# Side-chain replacements in a minibinder against NapD

The starting design is a helical minibinder of 94 residues, modelled with its first helix lying across the β-strands of its target, the chaperone NapD from Desulfovibrionaceae.

Target sequence: MAIASFIIHTTRQDLAGVKASLSQRRDATILPWESPPCLVAVIERPSKELERVEREFKATPGVLSVATAYLNIEDELGGEGAK

Starting design: SSAEAEEAIVILLARFATALRAARRTRGLARLWNESGQGEAVTSRFDDLVRRFRNRDESDEEAARSVLSAARRFHRDAMGTIRRLRRRARRLAQ

Predicted complex (target, then binder):
């Protein structure tokens, strides 16, 4: 499992709607501090799925852009052995 | 600009919060974090920084840059603490 955080840019008008949409995801935690018009989502998923998750965030109505703030794959490296 | 500084602050706070969540998956680290006093100190600084960011004068560009400077120092110090405690936890697990 990897842990990643994404900075999600939206507009002040759309912020509440975007937050509500993203909060419906069971794999995402929305961090409690906001600087309108930005939100932070933390995802815990296999690293190969993170590109798809980012695309899903970008496709969310009201989202202007998504940037990766942090990515940690250490648990996946340790779990995969010698490969 | 003030928007660029604000984004940088959010990124630094997010990086720390996520890095700590990842680090606490290491069994020995969570115990050391809770017992060392260093974890409480880092958490207190983080909470104060978040509060300062949320309560800033959004019309004052100097306020955002001041918070950004504090966030950079915090992030450096907090990541250092995480790294040191992880190393210590790994030694104790040997």

Helix 1 reaches target residues including Ile3, Ser5, Ile7, Glu44 and Tyr70. Helix 3 and the following loop meet target Trp33 and Ser35, while helix 4 forms a salt bridge with target Glu74.

All structures and binding outcomes here are computational estimates, and none has been measured. Each mutant is made from, and compared with, the best design so far, called the reference. Residues belong to the binder unless marked as the target's.

## Arg56Lys

Q: Is the Arg56Lys mutant predicted to retain less affinity than the reference?

A: No, it retains about the same, so the reference stands. Arg56, in the loop after helix 3, hydrogen-bonds to target Ser35. Lysine keeps the charge but finds no lasting partner, which suggests that this bond is dispensable.

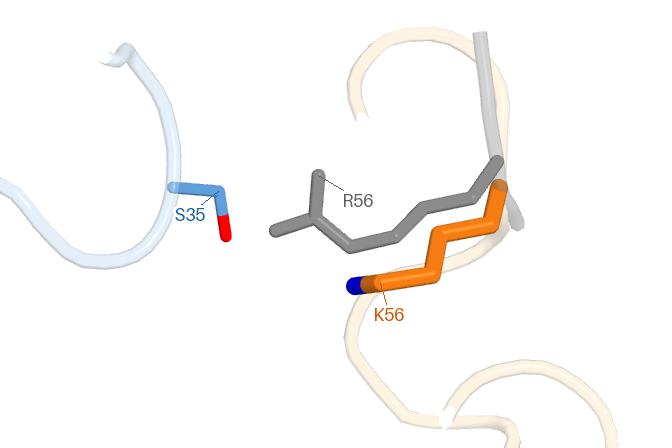
Arg56Lys beside target Ser35, with the old side chain gray, the new one orange and target residues blue. Dashes in these pictures mark polar contacts in a single prediction; some don't hold up in repeat predictions, and the text doesn't count them.

## Glu58Tyr

Q: What is the verdict on Glu58Tyr?

A: Detrimental to predicted binding, and not kept. This loop glutamate trades a salt bridge with target Arg12 for an aromatic ring resting on target Ser35. Arg56 and Arg86 also lose their polar links to the target, so the cost may extend beyond the missing charge.

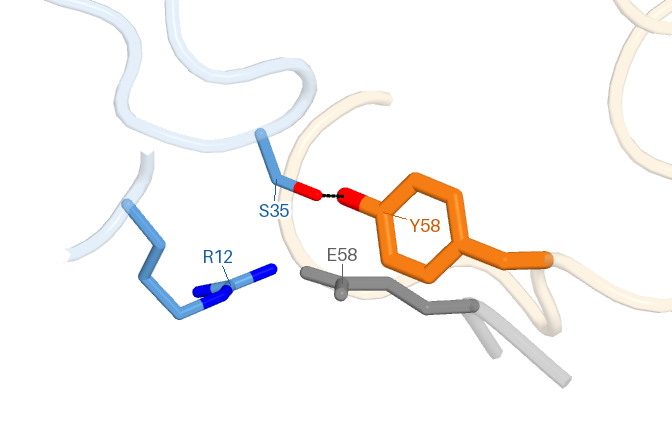
Glu58Tyr with target Arg12 and Ser35.

## Ala17Leu

Q: Does Ala17Leu make a better, worse or equivalent binder in the model?

A: A far better predicted binder, which becomes the reference. In helix 1, alanine only grazes target Leu31 and Trp33, and leucine only grazes target Leu31 and Val42. Elsewhere, Glu6 gains contact with target Pro36. Leucine may fill a hydrophobic gap, although such light contacts do not explain so large a gain.

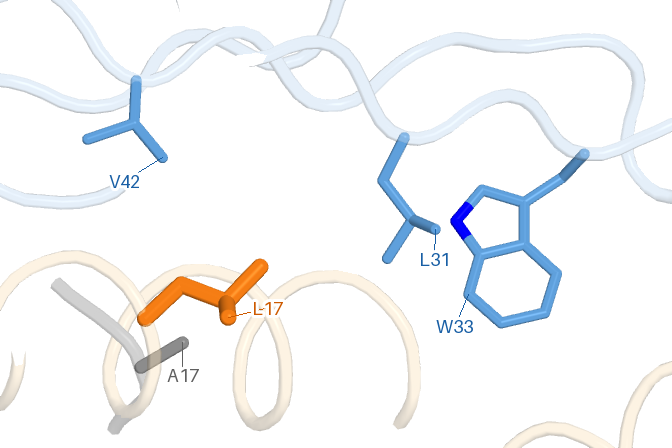
Ala17Leu among target Leu31, Trp33 and Val42.

## Arg54Thr

Q: Would Arg54Thr strengthen the binder's grip?

A: Yes, it is predicted to, and this mutant becomes the reference. Arg54, in helix 3, lies against target Trp33 and hydrogen-bonds to the backbone of target Pro32. Threonine instead hydrogen-bonds to the tryptophan, from which Val50 disengages. The contacts offer no clear reason why this exchange helps.

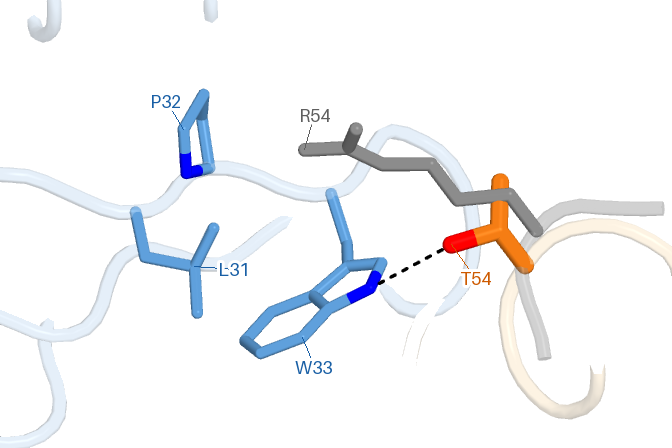
Arg54Thr near target Leu31, Pro32 and Trp33.

## Thr18Asp, Arg56Gly, Arg86Asn and Arg90Ile

Q: Is predicted binding better after these four replacements, or not?

A: Not better. It is far worse, with no reliable bound arrangement, and the set is dropped. Thr18 in the reference nestles against target Ile3, Ala4 and Tyr70 and hydrogen-bonds to target Ser5. The three arginines bond to target Ser35, Glu74 and Gly81, respectively. Burying a charge at 18 is a plausible cause, but no replacement is isolated.

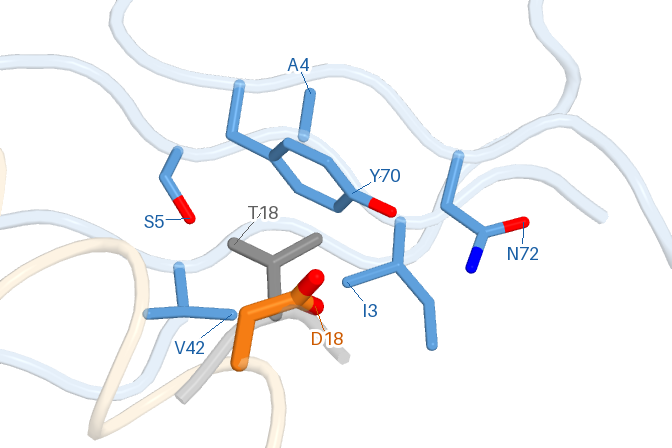
Thr18Asp with target Ile3, Ala4, Ser5, Val42, Tyr70 and Asn72.

## Ala19Asp

Q: Which is expected to bind more strongly, the Ala19Asp mutant or the reference?

A: Neither; they look equivalent, so alanine stays. It has no regular partner, whereas aspartate reaches from helix 1 to touch target Tyr70 and hydrogen-bond to target Asn72. Meanwhile, Glu7 and Arg15 lose hydrogen bonds to target His9 and Ala69, perhaps cancelling the gain.

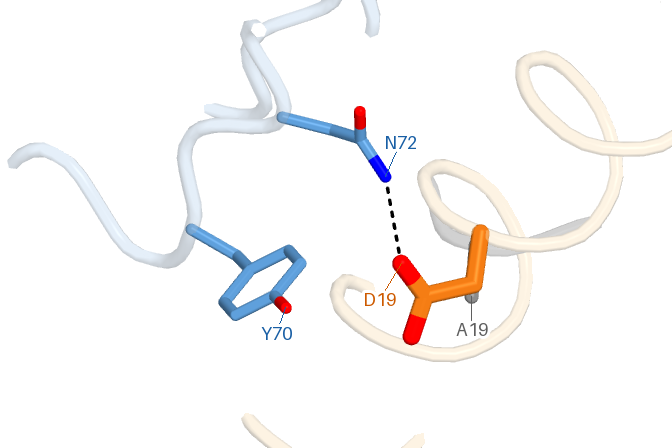
Ala19Asp beside target Tyr70 and Asn72.

## Glu7Ile, Arg21Asp, Arg86Lys and Arg87Tyr

Q: Does this mutant retain less predicted affinity than the reference?

A: Yes, far less, and it is discarded. The model cannot place it convincingly on the target. In the reference, Glu7 hydrogen-bonds to target His9, Arg21 contacts target Ile3 and Thr29, and Arg86 pairs with target Glu74, while Arg87 has no partner. An aspartate near target Glu44 could be repelled, but this mutant cannot apportion the blame.

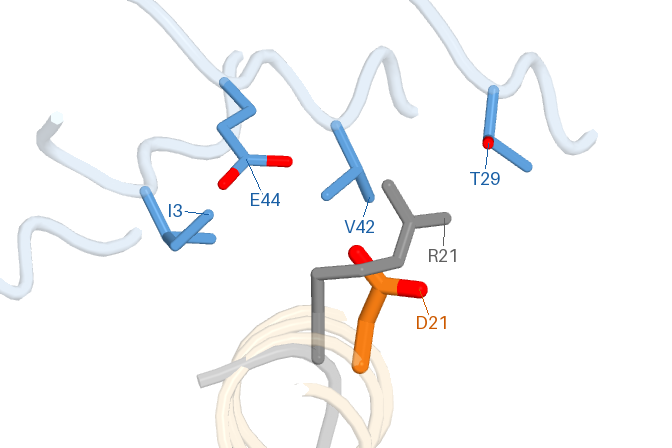
Arg21Asp with target Ile3, Thr29, Val42 and Glu44.

## Thr18Arg

Q: What is the verdict on Thr18Arg?

A: Severely detrimental in the prediction, so threonine stays. This replacement alone leaves no credible bound arrangement. Threonine offers a hydroxyl to target Ser5 while fitting against target Ile3, Ala4 and Tyr70. The site probably suits neither bulk nor charge, which also fits the result for the mutant containing Thr18Asp.

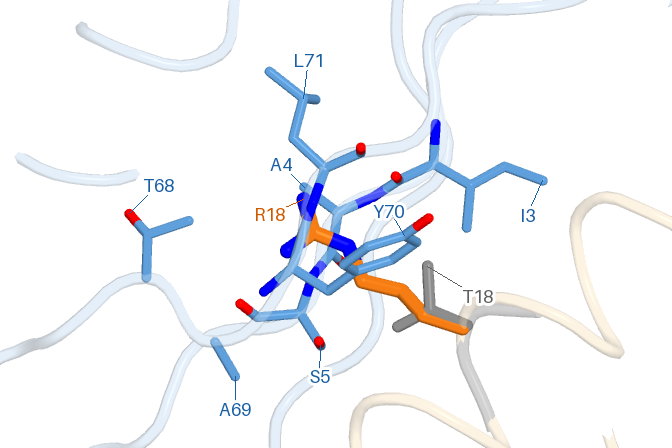
Thr18Arg, overlaid on the reference's pose, with target Ile3, Ala4, Ser5, Thr68, Ala69, Tyr70 and Leu71.

## Arg86Lys

Q: Does Arg86Lys alone make a better, worse or equivalent binder?

A: An equivalent one, by prediction, and the reference is unchanged. Lysine preserves the salt bridge from helix 4 to target Glu74, so either positive side chain seems to serve. This replacement is therefore unlikely to explain the loss in the earlier mutant that contained it.

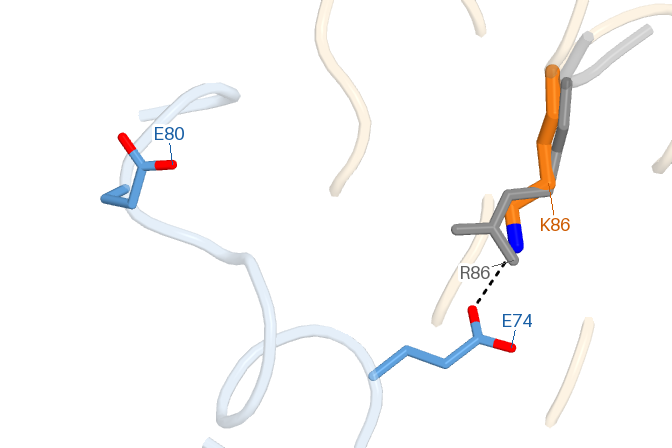
Arg86Lys near target Glu74 and Glu80.

## Arg56Leu

Q: Would Arg56Leu tighten the binder's hold?

A: No, the predicted hold is far weaker, and arginine stays. The hydrogen bond to the backbone of target Ser35 disappears, but lysine gave up its bond there harmlessly. Glu6, Ile11 and Ala22 also lose contact with target Pro36, Ile7 and Asn72, respectively. A hydrophobic residue in this loop may unsettle how helix 1 sits.

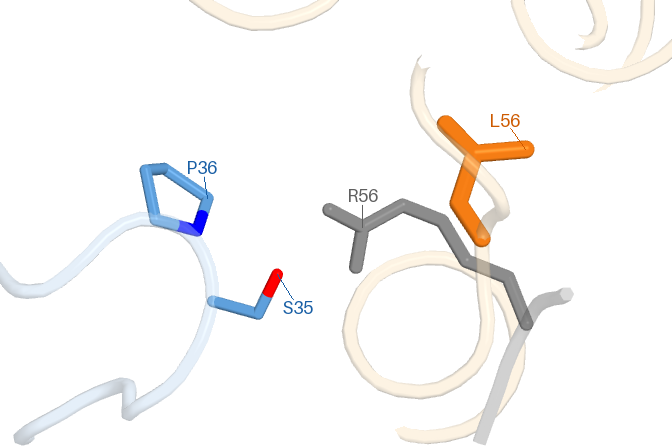
Arg56Leu beside target Ser35 and Pro36.

## Val10Ile, Ile11Thr, Ala19Asp and Thr54Arg

Q: Is binding better after these four replacements, or not?

A: Better, the model predicts, and all four enter the reference. Ile10 keeps valine's contacts with target Ile7 and Trp33 while exchanging target Cys38 for Pro36. Thr11 only brushes target Ile7, where isoleucine packed. Asp19 again engages target Tyr70 and Asn72, and Arg54 regains target Pro32 and its packing against target Trp33.

Ala19Asp was neutral alone and Thr54Arg undoes an earlier gain, which hints at positions 10 and 11. The replacements may interact, however, so none can take the credit.

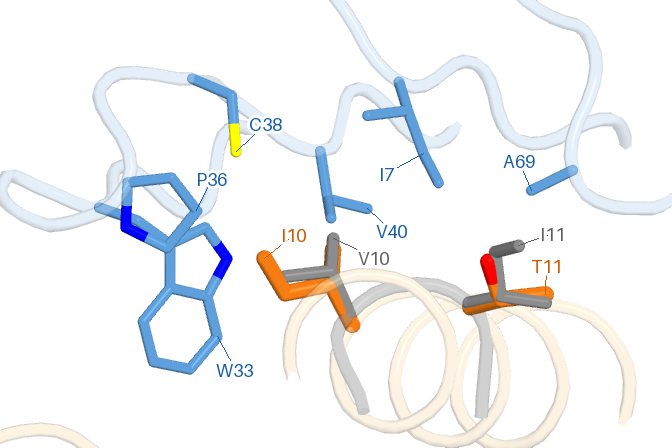
Val10Ile and Ile11Thr with target Ile7, Trp33, Pro36, Cys38, Val40 and Ala69.

## Asp19Leu, Val50Phe, Phe53Met and Arg90Gln

Q: Which is expected to bind more strongly, this mutant or the reference?

A: The reference, by a wide margin, so it stays. Leu19 still touches target Tyr70 but cannot hydrogen-bond to target Asn72. Phe50 spreads over target Trp33 and Pro36, while Met53 and Ile10 lose the tryptophan and Leu17 loses target Val42. Position 90 has no partner either way. Disturbed packing around the tryptophan is one possible cause.

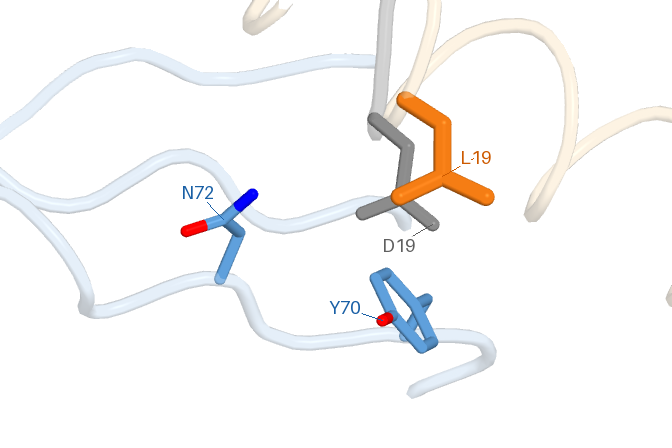
Asp19Leu beside target Tyr70 and Asn72.

## Glu6Asp, Leu17Lys, Ala22Gln and Val50Leu

Q: Is this mutant predicted to retain less affinity than the reference?

A: Yes, much less, and it is set aside. The shorter Asp6 scarcely reaches target Pro36, and Lys17 lies against target Leu31 instead of Val42. Gln22 adds a hydrogen bond to target Asp75. Leu50 keeps contact with target Trp33, though Arg54 stops packing there. A charge on the hydrophobic patch at 17 is a likely but unproven culprit.

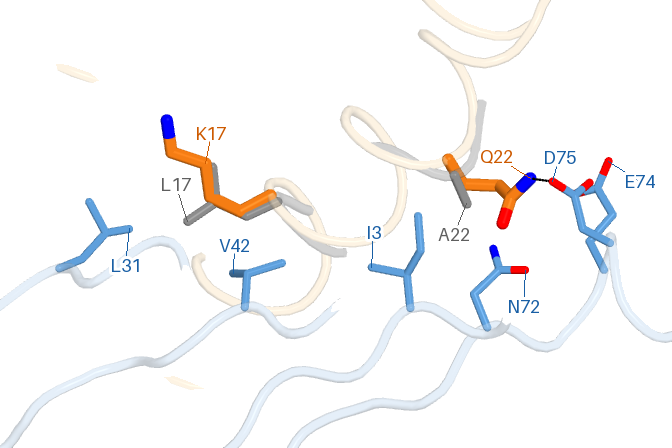
Ala22Gln and Leu17Lys with target Ile3, Leu31, Val42, Asn72, Glu74 and Asp75.

## Arg21Asp

Q: What is the verdict on Arg21Asp by itself?

A: Detrimental to computed binding, so arginine stays. Arg21 lies along target Ile3 and forms a salt bridge with target Glu44. Aspartate loses that bridge and only skims target Ile3 and Val42. Both length and positive charge probably matter, and this replacement may account for part of the loss in the earlier mutant carrying it.

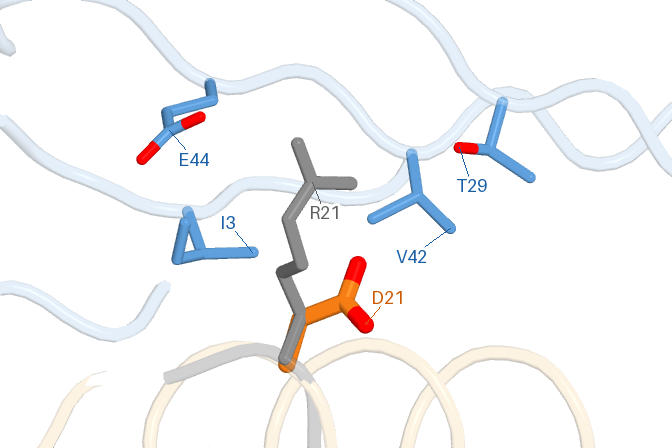
Arg21Asp near target Ile3, Thr29, Val42 and Glu44.

## Glu58Gln

Q: Does Glu58Gln make a better, worse or equivalent binder?

A: It is predicted to be equivalent and is not adopted. In this reference, Glu58 hydrogen-bonds to target Ser35, and glutamine does likewise. Given the earlier tyrosine result, a flexible polar side chain seems more useful here than charge itself.

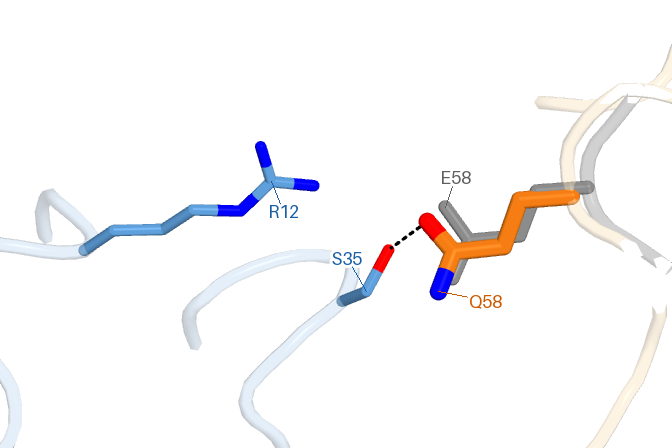
Glu58Gln with target Arg12 and Ser35.

## Asp19Glu

Q: Would Asp19Glu strengthen the binder's grip?

A: No, predicted binding stays roughly level, so aspartate remains. Glutamate keeps the contacts with target Tyr70 and Asn72 and adds a hydrogen bond to the tyrosine. It also approaches target Glu74, whose like charge may offset that benefit.

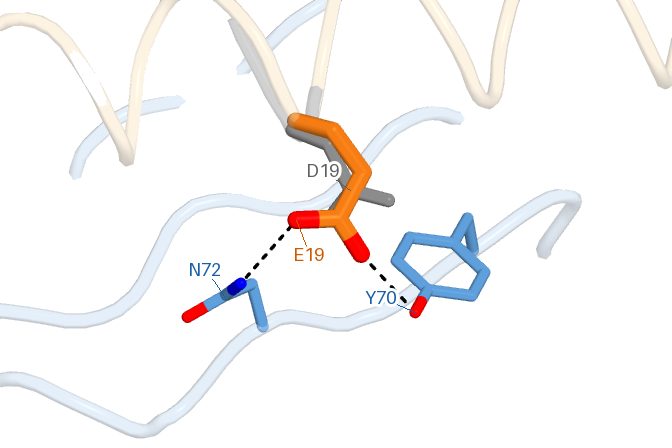
Asp19Glu beside target Tyr70 and Asn72.

## What the predictions favor against NapD

The best design carries Val10Ile, Ile11Thr, Ala17Leu and Ala19Asp, with position 54 back to arginine. It is predicted to bind far better than the starting design, through a confidently modelled interface.

Final design: SSAEAEEAIITLLARFLTDLRAARRTRGLARLWNESGQGEAVTSRFDDLVRRFRNRDESDEEAARSVLSAARRFHRDAMGTIRRLRRRARRLAQ

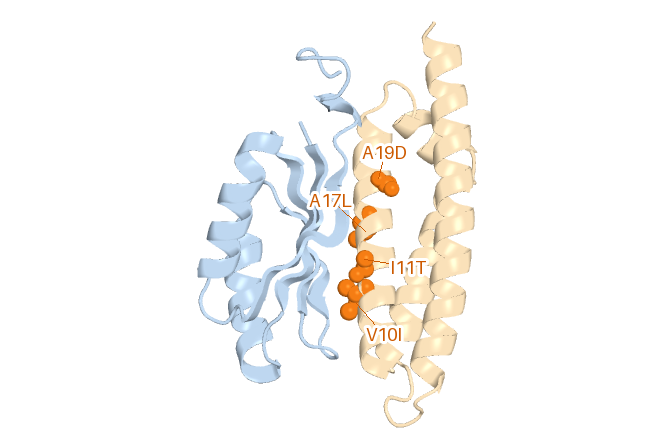
The final complex, with the target pale blue, the binder pale orange and side chains that differ from the start as orange spheres.

The predictions favor a largely hydrophobic face on helix 1, with leucine at 17 beside target Val42 as the largest single gain. Ile10, Leu13, Val50 and Phe53 surround target Trp33, and Ala14 rests on target Val40. Position 18 appears to need a small, uncharged side chain such as threonine, able to hydrogen-bond to target Ser5.

Positive side chains suit the target's acidic edge: Arg21 and Arg25 pair with target Glu44, Arg25 also with target Asp75, and arginine or lysine at 86 with target Glu74. The loop favors polar residues, with arginine or lysine at 56 and glutamate or glutamine at 58. Position 19 accepts alanine, aspartate or glutamate.

The models argue against arginine at 18, aspartate at 21, leucine at 56 and tyrosine at 58. On weaker evidence from combined replacements, they also discourage aspartate at 18, lysine at 17 and reshuffling the side chains around target Trp33.